Scientist: The surface this nanobody covers is a largely acidic patch of loops and neighbouring helices on the septum formation inhibitor from Enterobacteriaceae.

The target sequence is: MSNTPIELKGSSFTLSVVHLHDANPEVIRQALEDKIAQAPAFLRHAPVVVNIASIEEEVEWRAINEAIAATGLRIMGVSGCKIPRLKTEIDRAGIPLLTEGKEKASRPAPSEPTRRRQLLVRSQKRV

The starting nanobody is: QVQLVETGGGLVQPGGSLRLSCTASGFTFSWYSMNWVRQAPGKGLEWLSLISSSGDYTSYADSVKGRFTISRDNAKNTLYLQMNSLQPDDTAVYFCARSKPGLIRRSPSGVEHWGQGTQVTVSS

Folding the sequences together gives this model.
């Protein structure tokens, strides 16, 4: 009776968040390469969330996505998107759109009795 | 470095058609939105059309919508503008222009590299 092939549980993970302040794919790629070189054990092939709250106009998401992927980082989701056509493009790329609760404890599912850890990681440099 | 070379301009009668081409080099063409912009005698720049890097999104100024068609061939690093039903008010220098990296903006302020332009003259 209780032999189930899966269990659905809520849990919390700490991920790096890449905050984009520039839409230029080459600038993004180079900046990420520089960050990865500073902490390769932590950042090489790391899963990340990309926050685009600072992006206030239409951008080439496909080109940005490819630039980030070229660094080896794995995009787990995008947060902070304000632009409807951009949301559609990101969704078509198969990338989850995350809620805008970046300052809050955003827990997608009820957690087991584990420590709650808010995911509050930003890039090393901000402009 | 970045080079954009427009061809296909010329003299045409009202109601006629022209096809402009723009050959790109010195950058990864498939990463950029591309634009056509024109400048009529004694006037400022007028943004006409944009095509996204993959070609799946196009946009047109109201003044040319339905008459002009933007397209691109990323394998040939070439941008096109098919211009139909040309009228004297279409007389201008036509520029191929690359959008600022990563940007999709329907305005001359959204571009950063320009070709030398090709003259289109519509006259009887």
């Amino acid at each position: 009776m209780s032999n189930t092939p899966i269990e659905l549980k809520g849990s919390s993970f700490t991920l790096s968040v890449v905050h984009l302040h520039d839409a230029n794919p080459e600038v993004i790629r180079q900046a990420l390469e520089d960050k990865i070189a500073q902490a390769p054990a932590f950042l090489r092939h790391a899963p990340v969330v990309v926050n685009i709250a600072s992006i206030e106009e239409e951008v080439e998401w496909r080109a940005i996505n490819e630039a980030i992927a070229a660094t080896g980082l794995r995009i787990m989701g995008v947060s902070g998107c304000k632009i409807p056509r951009l949301k559609t493009e990101i969704d078509r790329a198969g990338i989850p759109l995350l809620t805008e609760g970046k300052e809050k404890a955003s827990r997608p599912a009820p957690s087991e009795p584990t420590r709650r850890r808010q995911l509050l990681v930003r890039s090393q440099k901000r402009v | 470095q970045v080079q954009l070379v427009e061809t296909g301009g010329g003299l045409v009668q009202p109601g006629g058609s022209l096809r402009l081409s723009c050959t790109a080099s010195g950058f990864t063409f498939s990463w950029y939105s591309m634009n056509w912009v024109r400048q009529a005698p004694g006037k400022g720049l007028e943004w006409l059309s944009l095509i996204s890097s993959s070609g799946d999104y196009t946009s047109y100024a109201d003044s040319v919508k339905g008459r002009f068609t933007i397209s691109r061939d990323n394998a040939k690093n070439t941008l096109y503008l098919q211009m139909n039903s040309l009228q004297p008010d279409d007389t201008a220098v036509y520029f191929c222009a690359r959008s600022k990296p990563g940007l999709i903006r329907r305005s001359p302020s959204g571009v950063e590299h320009w070709g030398q332009g090709t003259q289109v003259t519509v006259s009887s």

Numbering runs sequentially along each chain, without an antibody scheme. How do the two meet?

Colleague: Every structure and every effect on binding here is computed, not measured. In the binder's CDR1, Trp31 rests on target Pro25, Ala63 and Ala67. CDR2 sits by target Glu60 and Arg62, while CDR3 follows the target loop from Glu57 to Glu60.

Scientist: In CDR3, Gly102 makes a backbone-to-backbone hydrogen bond with target Glu60. What does G102D do?

Colleague: Predicted binding is much weaker, and the variant has no reliable pose. Aspartate probably crowds a close backbone approach while bringing negative charge to an acidic surface.

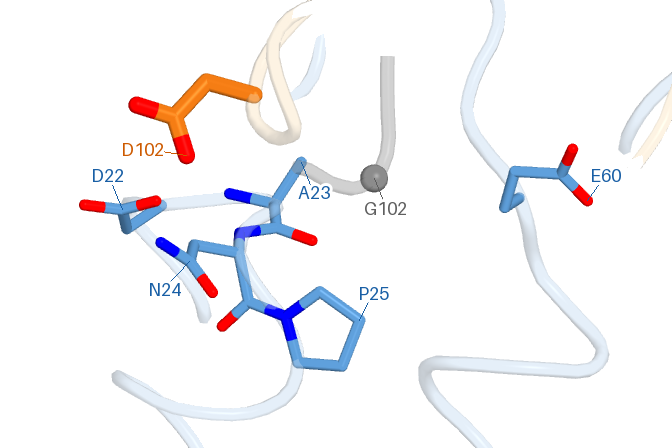
G102D laid onto the parent's pose near target Asp22, Asn24 and Glu60, with the old residue gray, the new one orange and target residues blue. Dashes in these pictures mark polar contacts in a single prediction; the description keeps to bonds found in a majority of the models.

Scientist: Next door, binder Leu103 lies against target Glu57. How does L103Y fare?

Colleague: It ranks lower than the parent sequence. Its placement is uncertain, so I can only suggest that the larger, stiffer ring fits poorly where leucine sits.

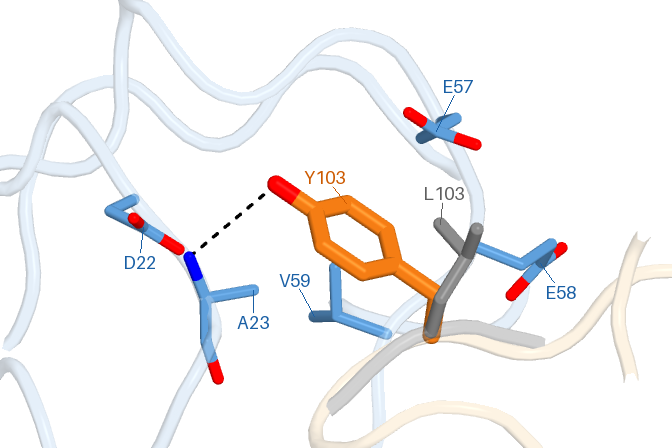
L103Y with target Asp22, Ala23 and Glu57 to Val59.

Scientist: Binder Arg105 forms a salt bridge with that same Glu57. What about R105V?

Colleague: The edit is predicted to be deleterious. No clear pose emerges, but a short, neutral valine cannot make a salt bridge, which is the likely cost.

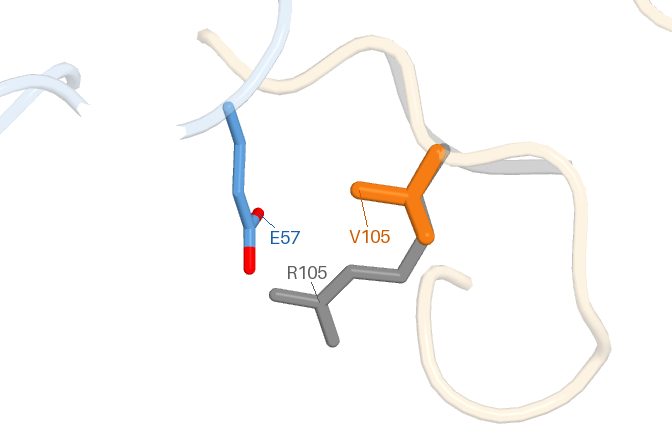
R105V beside target Glu57.

Scientist: Back at binder Gly102 and its backbone bond to target Glu60, what happens with G102V?

Colleague: That variant is predicted to bind far worse, with no dependable pose. Since valine is uncharged, repulsion alone cannot explain both edits here. The position probably needs glycine's small size or its freedom to adopt unusual backbone angles.

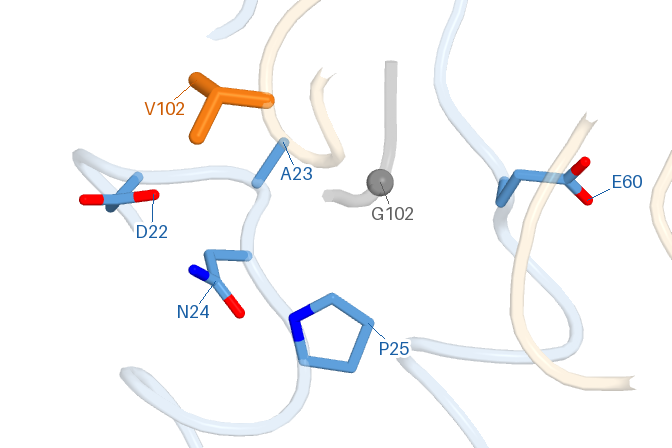
G102V overlaid on the parent's pose, with target Asp22 to Pro25 and Glu60.

Scientist: And R105Y, replacing the binder arginine that pairs with target Glu57?

Colleague: It ranks far lower and cannot be placed with confidence. Tyrosine, like valine, removes the positive charge, and its bulky ring may add a problem of fit.

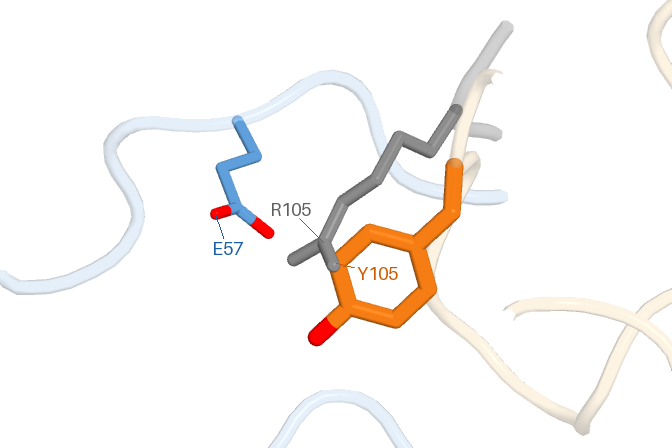
R105Y beside target Glu57.

Scientist: Binder Ile104 lies along target Glu58, Val59 and Glu60, and its backbone hydrogen bonds to that of Glu58. What comes of I104D?

Colleague: It underperforms badly in silico. The binding geometry is unresolved, but the edit trades a hydrophobic side chain for a carboxylate among glutamates, so lost packing and repulsion are both plausible.

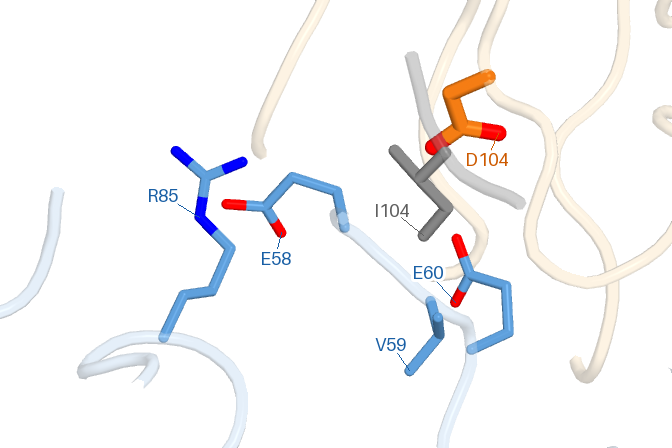
I104D with target Glu58, Val59, Glu60 and Arg85.

Scientist: In CDR2, Asp56 makes a salt bridge with target Arg62. How does D56P compare?

Colleague: Predicted binding is far weaker, so the starting design remains the parent sequence. There is no trustworthy pose. Proline both removes the charge and constrains the backbone, and this variant cannot separate those effects.

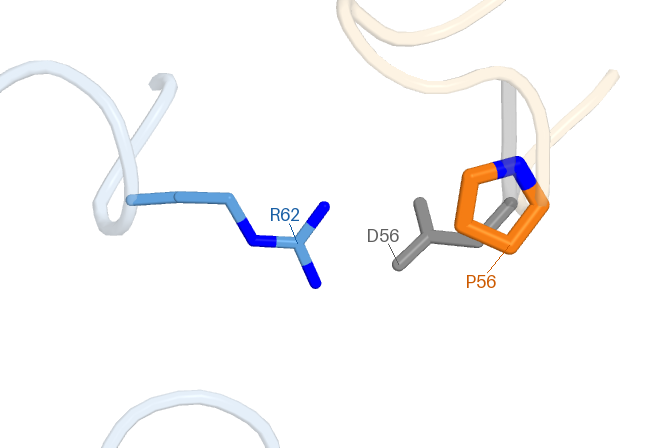
D56P superimposed on the parent's pose beside target Arg62.

Scientist: Binder Pro101, in CDR3, rests against target Asn24. What does P101G do?

Colleague: It is predicted to bind far better and becomes the parent sequence. Gly101 makes a backbone-to-backbone hydrogen bond with Asn24. Binder Tyr32 now touches and hydrogen bonds to Asn24 too, and binder Trp31 reaches target Glu66. Meanwhile, the binder gives up the backbone bond from Ser33 to target Glu60, along with the packing of Ser54 and Tyr57 against target Arg62 and Arg85, respectively. Glycine is flexible and has the amide hydrogen that proline lacks, which may let the binder settle more closely around Asn24.

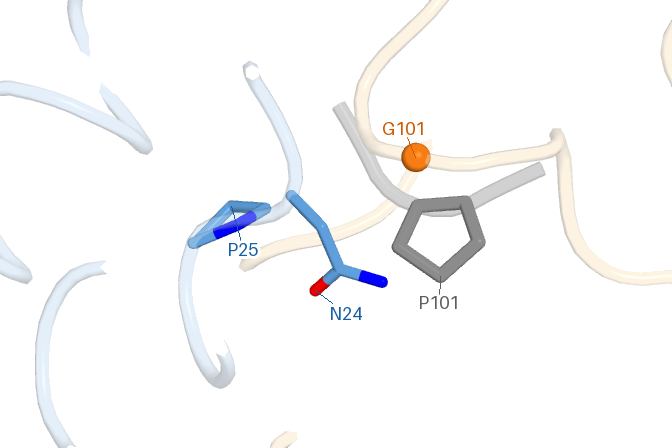
P101G with target Asn24 and Pro25.

Scientist: In this new parent sequence, Ser33 of CDR1 still hydrogen bonds to target Glu60 through its side chain. What about S33K?

Colleague: The variant ranks lower. Lys33 lies against Glu60 and forms a salt bridge with it, but binder Gly101 loses its bond to target Asn24, and binder Ile104 comes off Glu60. The long side chain seems to gain its charge pair by displacing CDR3.

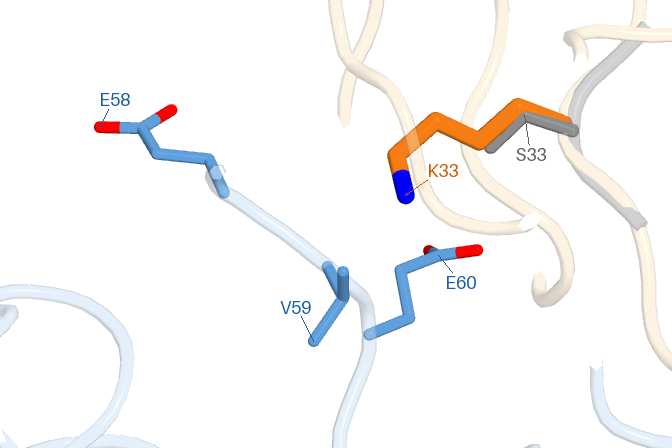
S33K with target Glu58, Val59 and Glu60.

Scientist: Suppose that serine, with its bond to target Glu60, becomes asparagine instead, S33N?

Colleague: That is predicted to be strongly deleterious. Asn33 only grazes Glu60, and the same Gly101 and Ile104 contacts disappear, although binder Ser53 and Ser54 gain contacts with target Arg62. Even a modestly larger residue may shift the interface, here without a salt bridge to compensate.

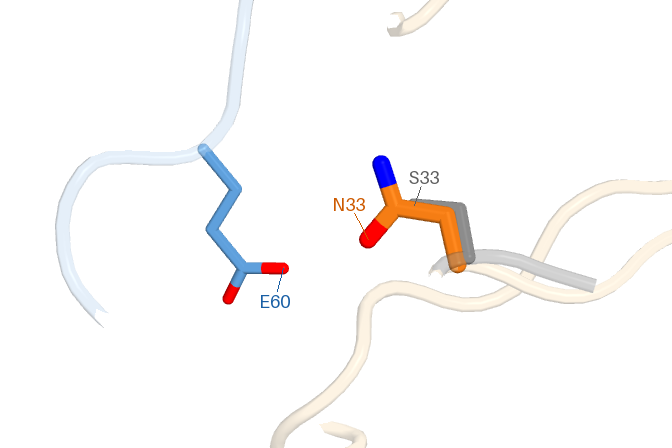
S33N beside target Glu60.

Scientist: Ser53 in CDR2 hydrogen bonds to target Glu60 and Arg62, with a backbone bond to Glu60 as well. How does S53H do?

Colleague: It falls far below the parent sequence in the predicted ranking. No convincing pose is available, but an imidazole ring is probably too large for a spot where a small hydroxyl makes close polar contacts.

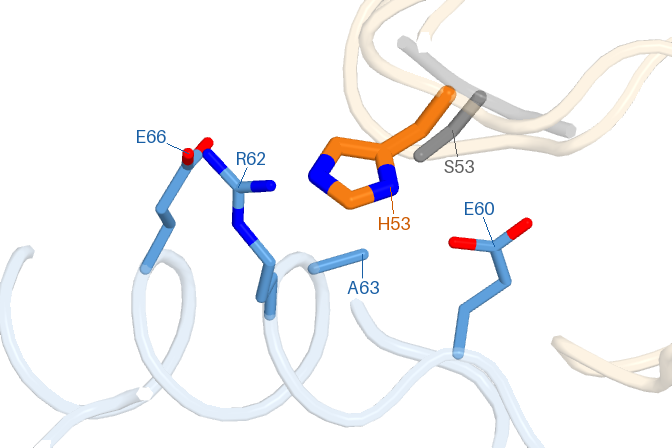
S53H with target Glu60, Arg62, Ala63 and Glu66.

Scientist: Tyr57, also in CDR2, now just brushes target Arg85. What is the effect of Y57S?

Colleague: It outperforms the parent sequence in silico and is carried forward alongside P101G. Ser57 has no persistent contact with the target, while binder Ser54 regains its packing against target Arg62. Removing a little-used ring may help CDR2 settle, so the benefit looks indirect.

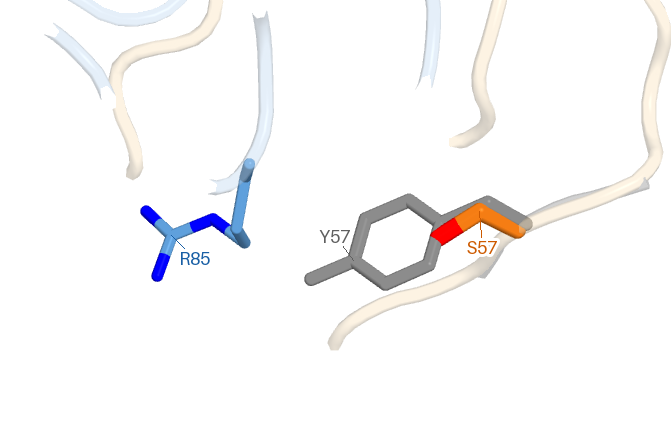
Y57S with target Arg85.

Scientist: In CDR1, Tyr32 sits against target Asn24 and Pro25, hydrogen bonding to Asn24 and the backbone of Glu26. What happens with Y32V?

Colleague: Predicted binding is weaker. Val32 keeps no stable contact with the target, presumably because it has neither the ring's reach nor its hydroxyl.

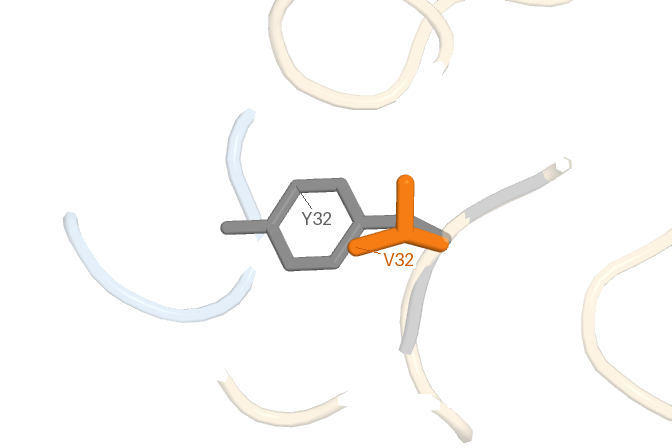
Y32V, with the parent binder laid onto the variant's pose and no target residue near enough to draw.

Scientist: Returning to binder Ile104, which lines target Glu58 to Glu60 and bonds to the Glu58 backbone, what does I104S give?

Colleague: A variant that is predicted to bind worse. Ser104 makes only glancing contact with Glu58 and Glu60. Binder Gly102 also loses its backbone bond to Glu60, and binder Arg106 loses a salt bridge that it makes with Glu58 in the parent sequence. Isoleucine's packing probably steadies this whole stretch of CDR3.

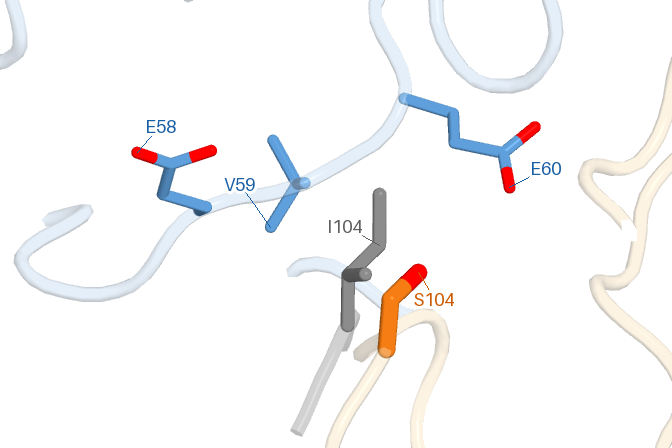
I104S with target Glu58, Val59 and Glu60.

Scientist: And I104Y, putting an aromatic ring where the isoleucine meets that target loop?

Colleague: It underperforms in silico. Tyr104 keeps the backbone bond and packing with target Glu58, but no longer lies against Val59 or Glu60, and the binder's Arg106 salt bridge is lost. Taken with aspartate and serine, this suggests that isoleucine's branched, hydrophobic shape matters more than bulk alone.

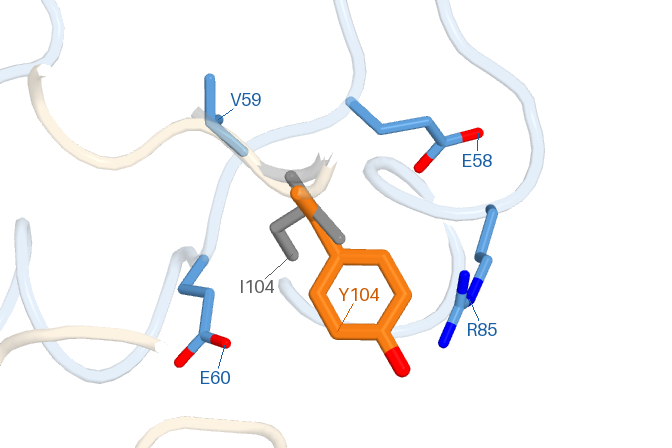
I104Y with target Glu58, Val59, Glu60 and Arg85.

Scientist: What about S33E, at the binder serine that hydrogen bonds to target Glu60?

Colleague: The edit is predicted to be deleterious. Glu33 hardly meets Glu60, binder Gly102 loses its backbone bond to that residue, and binder Trp31 exchanges target Ala63 for Ala70. Binder Thr28 and Tyr32 gain contacts with target Glu26. Like charges may push the binder aside, but positive, neutral and negative replacements all rank below serine, so size is the likelier common cause.

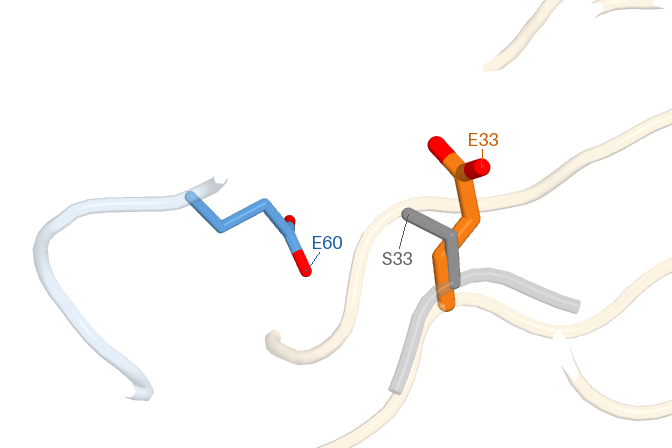
S33E beside target Glu60.

Scientist: Which design ranks highest overall?

Colleague: The one carrying P101G and Y57S. Its predicted binding is far stronger than that of the starting design, and its interface is modelled with confidence.

Its sequence is: QVQLVETGGGLVQPGGSLRLSCTASGFTFSWYSMNWVRQAPGKGLEWLSLISSSGDSTSYADSVKGRFTISRDNAKNTLYLQMNSLQPDDTAVYFCARSKGGLIRRSPSGVEHWGQGTQVTVSS

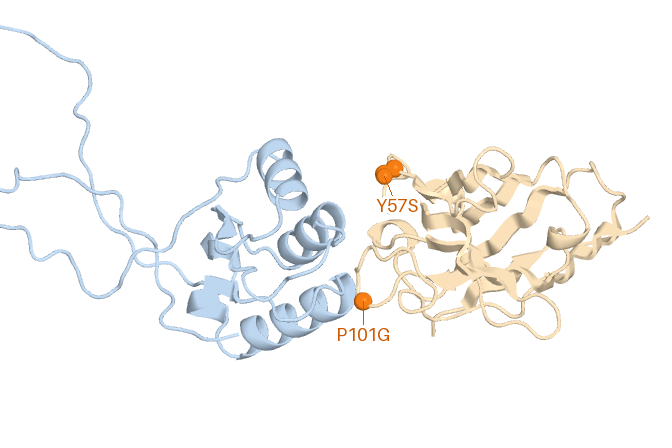
The whole final complex, with the target pale blue, the binder pale orange and the P101G and Y57S positions as orange spheres.

Scientist: So what does this target want from a binder?

Colleague: The predictions favor a close fit along the target's acidic loop. Target Glu60 is central, held by the small hydroxyl side chains of binder Ser33 and Ser53 and by the backbone of Gly102. The binder's aliphatic Leu103 and Ile104 cover the loop, while its positive Arg105 and Arg106 pair with target Glu57 and Glu58.

Around target Asn24, they favor glycine at binder position 101 and tyrosine's ring and hydroxyl at 32. Binder Trp31 spans the neighbouring helices, though no variant tests it. In CDR2, a small serine is preferred to tyrosine at 57, and aspartate to proline at 56.

They argue against enlarging binder positions 33, 53 or 102, putting tyrosine at 103 or 104, making 104 small and polar, shortening 32, removing the charge at 105, or adding acidic side chains beside the target loop. Even a new salt bridge can accompany weaker predicted binding when existing backbone bonds and packing are lost.